A tryptophan on a helix near the C terminus marked the binding site on guanylate kinase from Actinomycetes. The site extended along this helix and across neighbouring strands and loops. All structures and binding effects described here were computed, and none was measured.

Target sequence: MTGIILYGPPASGKSTITRTLTALDSRLQLLRRLKAGEGRRAEYRMTTYAHLQQLRSRGEILWENTAYSSVYAVDRPELSRLVEAGKVPVVHLGQPDAVKALLSCTSMAWLVVSLTCPRPVAMARIEARNTGDDSARRLTWDQTAPLAVTDLKIDTSAVTPEWAAALIRSAHQVIAGGASVRSVAPGR

Starting sequence of the 66-residue minibinder: MIEVEEGPEFWLELTPDIARPLLDRPVSVPTPVPDGSTSIMTWFLPDAVTPDGRLRFRVRQRRVRR

Each mutant was compared with the parent sequence, meaning the best design up to that point. Below, residues numbered above 100 belong to the target, as does L24; all others belong to the binder.

The first mutant combined L to E at position 12 with E to P at position 13. In the second strand, L12 had rested on L152, while E13 had grazed T150 and D151. The pair was predicted to be severely damaging. No reliable complex emerged, perhaps because a charge met a hydrophobic contact or because proline disturbed the strand.

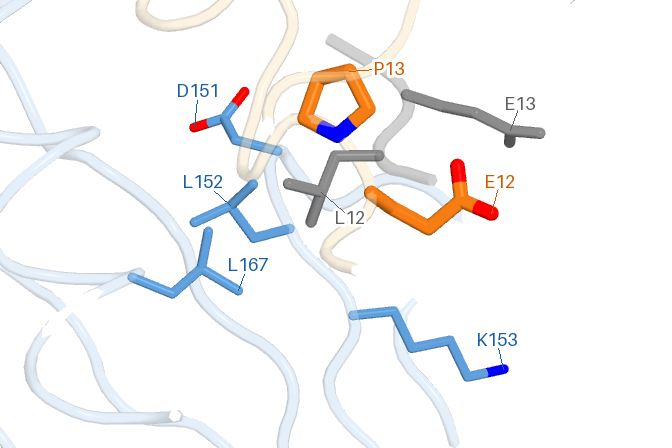
L to E at position 12 and E to P at position 13 are overlaid on the parent pose, with old side chains gray, new ones orange and target D151, L152, K153 and L167 blue. Throughout, dashed lines are the polar contacts of just the one model drawn; a bond that most other predictions lack is treated as absent in the text.

R to Y at position 25 was paired with W to F at position 43. The loop residue R25 had no lasting contact, whereas W43, in the fourth strand, had hydrogen-bonded to S170 and touched A171. This mutant was predicted to bind far better and became the parent sequence. F43 lay against S170, A171 and V174, and F10, L12 and L14 gained contacts. Since Y25 stayed free, a closer fit of the smaller ring was the likelier explanation, although it was not isolated.

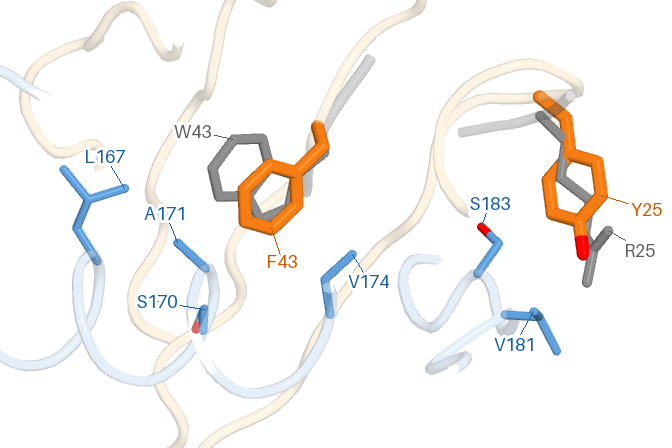
W to F at position 43 and R to Y at position 25 are shown with target S170, A171, V174 and S183.

In the third strand, T31 had touched target L24 and hydrogen-bonded to R169. With T to I at position 31, predicted binding was much weaker. Isoleucine met R169 and S170 but had no hydroxyl to keep the hydrogen bond, a plausible cause of the loss.

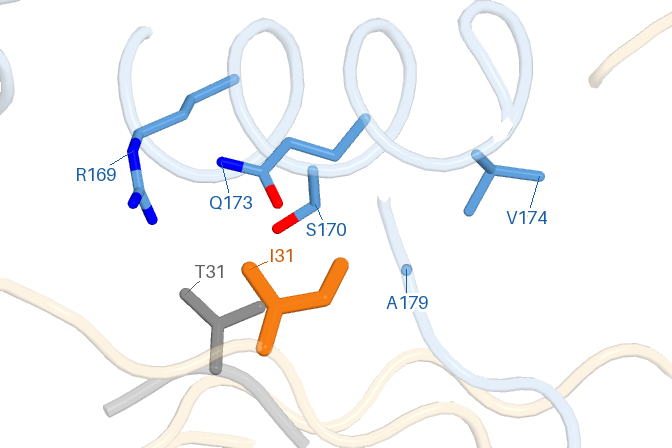
T to I at position 31 is shown near target R169 and S170, with the parent overlaid on the new pose.

V to F at position 29 enlarged a side chain that had rested on S170. It was predicted to be highly damaging. No dependable pose was found, suggesting too little room for a ring against the target helix.

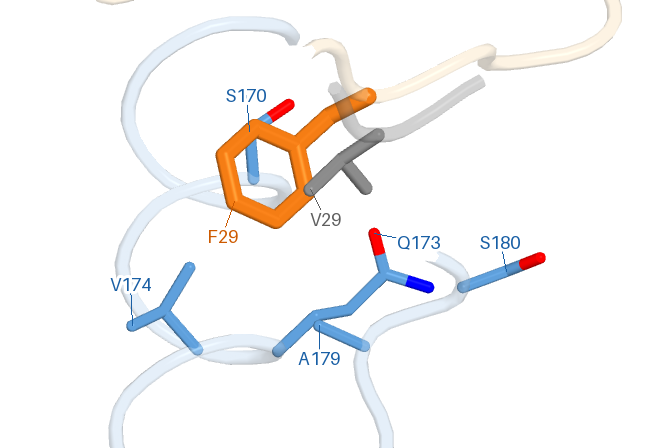
V to F at position 29 is shown with target S170, Q173 and V174.

Y to N at position 25 and I to R at position 40 altered two residues without stable target contacts. The mutant was predicted to bind worse. N25 reached S183 and R40 remained free, so the contacts did not explain the decline.

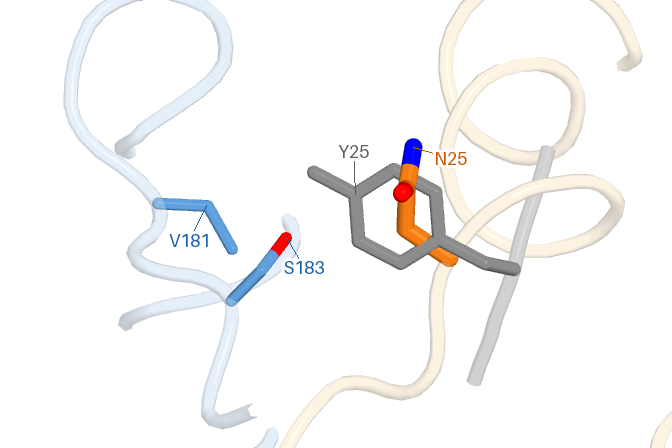
Y to N at position 25 appears beside target V181 and S183.

M to V at position 41 came with D to A at position 52. M41 had spanned A166, L167 and S170, while D52 had brushed V149 from a loop. Together they were predicted to be very damaging. Without a reliable complex, the effect of shortening the methionine could not be separated from that of altering the loop.

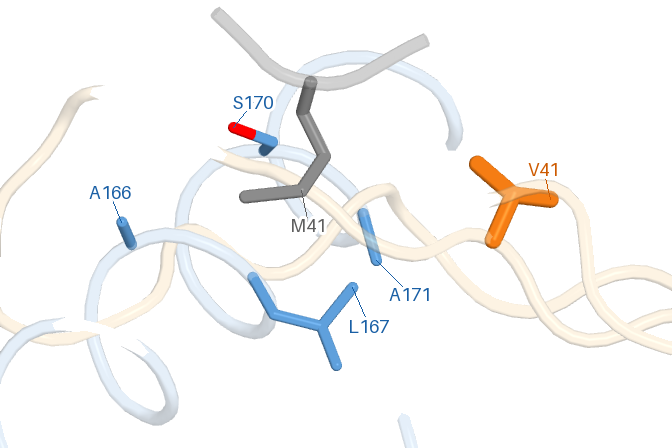
M to V at position 41 is overlaid on the parent pose near target A166, L167 and S170.

Another mutant carried G to R at position 7 and T to L at position 31. G7 had skimmed W163, and T31 had engaged R169 and target L24. Predicted binding was weaker. R7 lay against W163 and bonded to the A158 backbone, while L31 touched target L24, A166 and R169. These additions may not have repaid the missing hydrogen bond to R169 and the contacts lost by P8, F10 and L12.

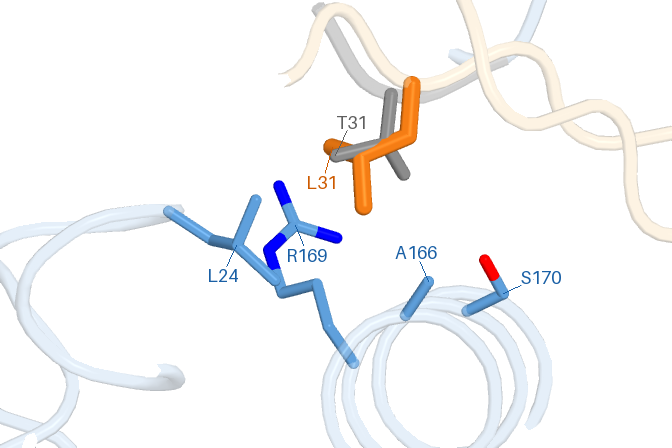
T to L at position 31 is shown with target L24, A166, R169 and S170.

L to H at position 12 replaced the leucine lying against D151 and L152. The mutant was predicted to bind far worse and had no trustworthy pose. A polar ring was probably a poor substitute for aliphatic packing on L152.

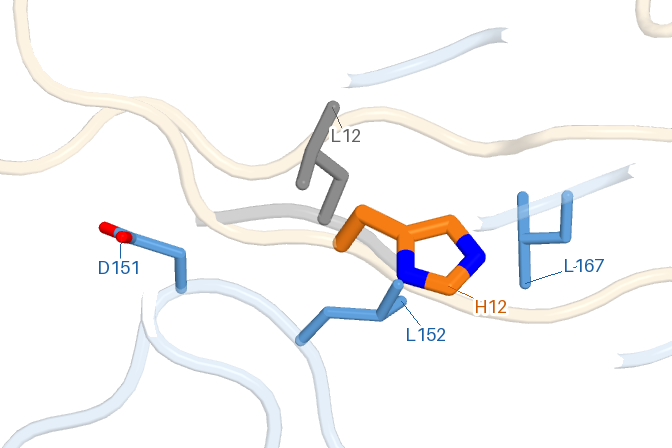
L to H at position 12 is overlaid on the parent pose beside target D151 and L152.

L to R at position 14 was combined with Q to V at position 61. L14 had contacted D151 and I175, and Q61 had lain against W163 and bonded to its backbone. Much weaker binding was predicted. R14 formed a salt bridge with D151 and V61 touched W163 and L167, but the binder shifted. The loss of hydrogen bonds at positions 31 and 61 may have outweighed the new charge pair.

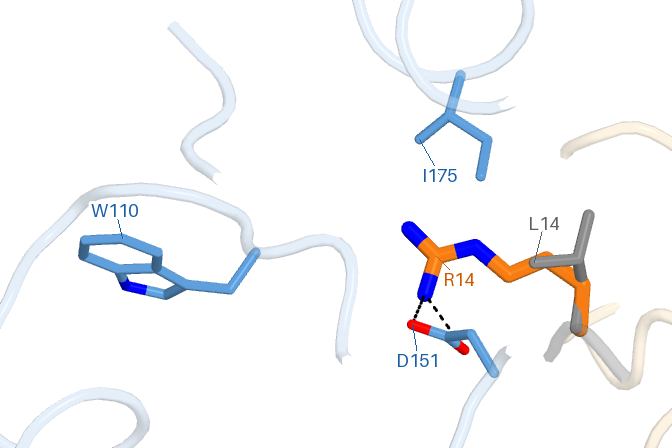
L to R at position 14 appears with target W110, D151 and I175.

Y to L at position 25 changed a loop residue with no persistent partner. It was predicted to be tolerated, with essentially unchanged binding, and the parent sequence was kept. Leucine also stayed free, implying that the tyrosine ring had contributed little.

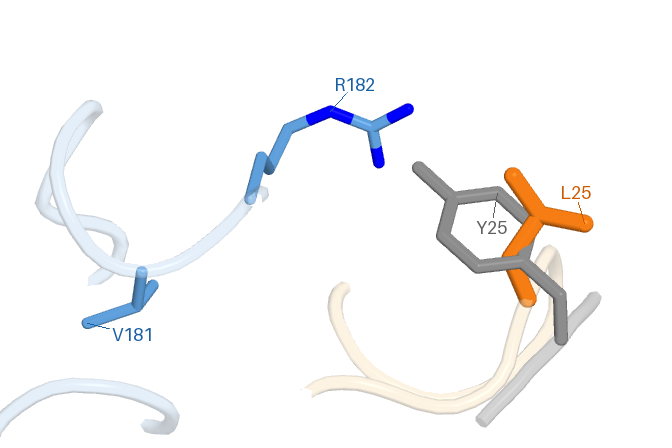
Y to L at position 25 is shown near target V181 and R182.

I to F at position 40 accompanied D to Y at position 52. I40 had made no stable contact, and D52 only a marginal one with V149. The combination was predicted to be strongly damaging. Y52 settled against A148 and V149, F40 stayed free, and F10 lost I154. These small differences did not readily explain so large an effect.

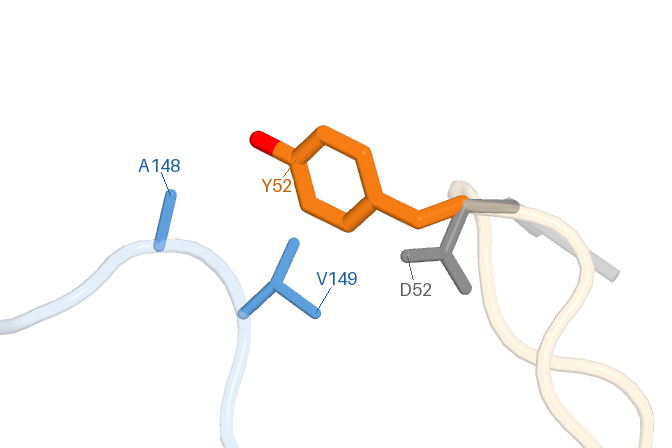
D to Y at position 52 appears beside target A148 and V149.

L to D at position 12 put a short acid where leucine had met D151 and L152. Predicted binding was far worse, and no credible pose remained. Lost hydrophobic packing would fit all the polar replacements here, with repulsion from D151 a possible further cost for the acids.

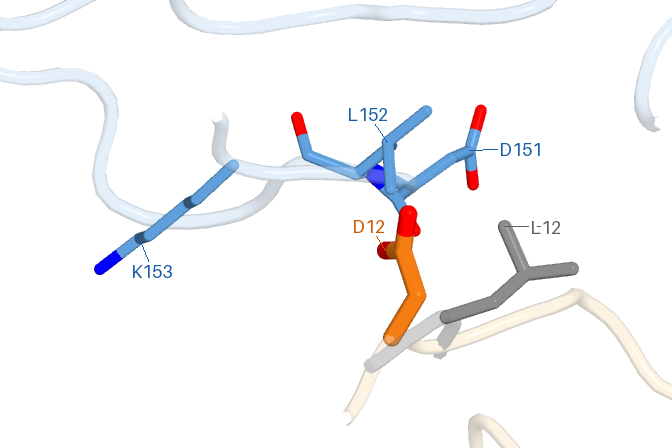
L to D at position 12 is overlaid on the parent pose with target D151, L152 and K153.

P to Y at position 21 and S to Q at position 28 changed residues that had only grazed the target, P21 at V174 and S28 at S180, R182 and S183. This mutant was predicted to bind more weakly. Y21 lay against V174 and P186, and Q28 brushed A166. The binder sat in a different pose, suggesting that the original arrangement accommodated the pair poorly.

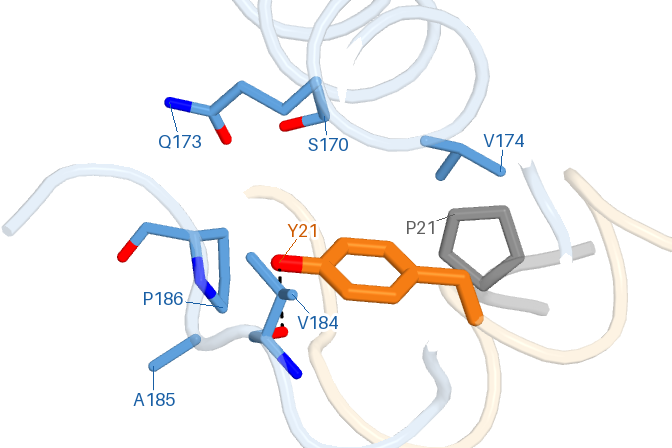
P to Y at position 21 is shown near target V174 and P186, with the parent overlaid on the new pose.

In the binder's helix, I to R at position 18 replaced a hydrophobic contact with I175. The mutation was predicted to be highly advantageous and entered the parent sequence. R18 formed a salt bridge with D151 and a hydrogen bond to the W110 backbone. Its length and charge apparently let it engage polar groups unavailable to isoleucine.

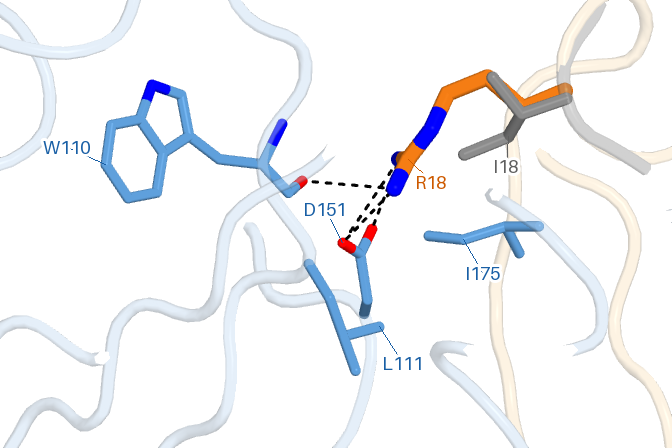
I to R at position 18 is shown with target W110, D151 and I175.

V to T at position 64 affected a sixth-strand residue with no lasting target contact. Predicted binding was about the same, and the mutation was not retained. Threonine, similar in shape, likewise found no partner.

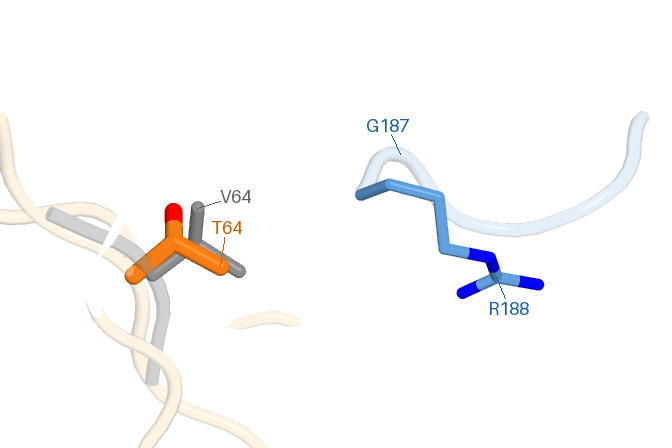
V to T at position 64 appears with target G187 and R188.

G to M at position 7 was joined by Q to L at position 61. Both residues had bordered W163, G7 loosely and Q61 through packing and a bond to its backbone. The mutant was predicted to bind much more weakly. M7 touched V159 and W163, and L61 stayed on W163, but E5, F10 and L12 lost contacts. New contacts, including those of T31, seemingly could not offset these losses and the missing glutamine hydrogen bond.

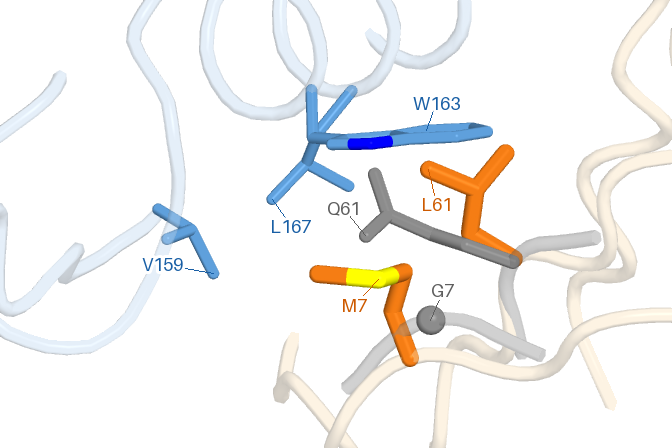
Q to L at position 61 and G to M at position 7 are shown with target V159, W163 and L167.

V to E at position 29 introduced a charge where valine had met S170. Severe damage to binding was predicted. E29 hydrogen-bonded to Q173 instead, while F43 lost S170 and A171, and L12 lost L152. As with phenylalanine, a larger side chain may have kept the sheet from seating closely.

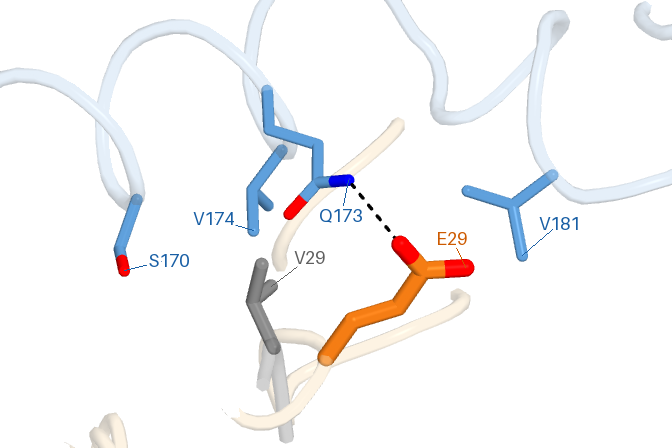
V to E at position 29 appears with target S170, Q173 and V174.

Y to R at position 25 was combined with M to V at position 41. Y25 had been free, and M41 had covered A166, L167 and S170. The mutant was predicted to bind more tightly, and both mutations were kept. R25 brushed S183, V41 retained L167 and S170, and Q61 gained L167. Valine could therefore fit here, and the earlier loss may have reflected the accompanying alanine at position 52 or the absence of R18.

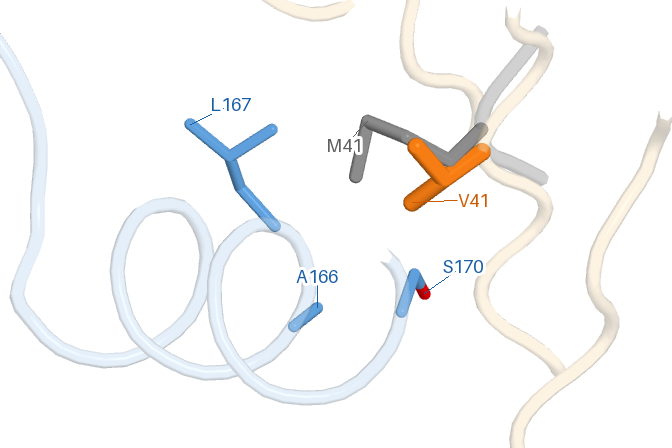
M to V at position 41 is shown with target A166, L167 and S170.

This last mutant was the best overall and was predicted to bind far better than the start, from which it differed by R18, V41 and F43.

Final sequence: MIEVEEGPEFWLELTPDRARPLLDRPVSVPTPVPDGSTSIVTFFLPDAVTPDGRLRFRVRQRRVRR

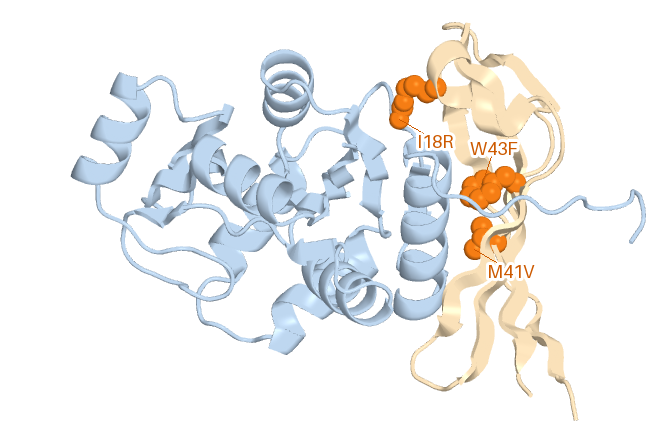
The final complex is shown with the target pale blue, the binder pale orange and side chains that differ from the start as orange spheres.

The predictions favored a closely fitting hydrophobic face on the binder. F10, L12 and L14 covered L152, I154, L167 and I175, while V29, V41 and F43 enclosed the target helix around S170. Single mutations supported leucine at position 12 and a compact valine at position 29; the evidence for V41 and F43 came only from paired changes.

Around this face, the predictions favored well-placed polar side chains: arginine at position 18 for D151 and the W110 backbone, threonine at position 31 for R169, and, less certainly, glutamine at position 61 for W163, against which E5, P8 and R63 also rested. They disfavored polar residues at position 12, bulk or charge at position 29, and purely hydrophobic residues at position 31. Every mutant altering I40 or D52 also fared worse, though always with a second mutation. New contacts brought no predicted gain when the existing hydrogen bonds at positions 31 or 61 were given up.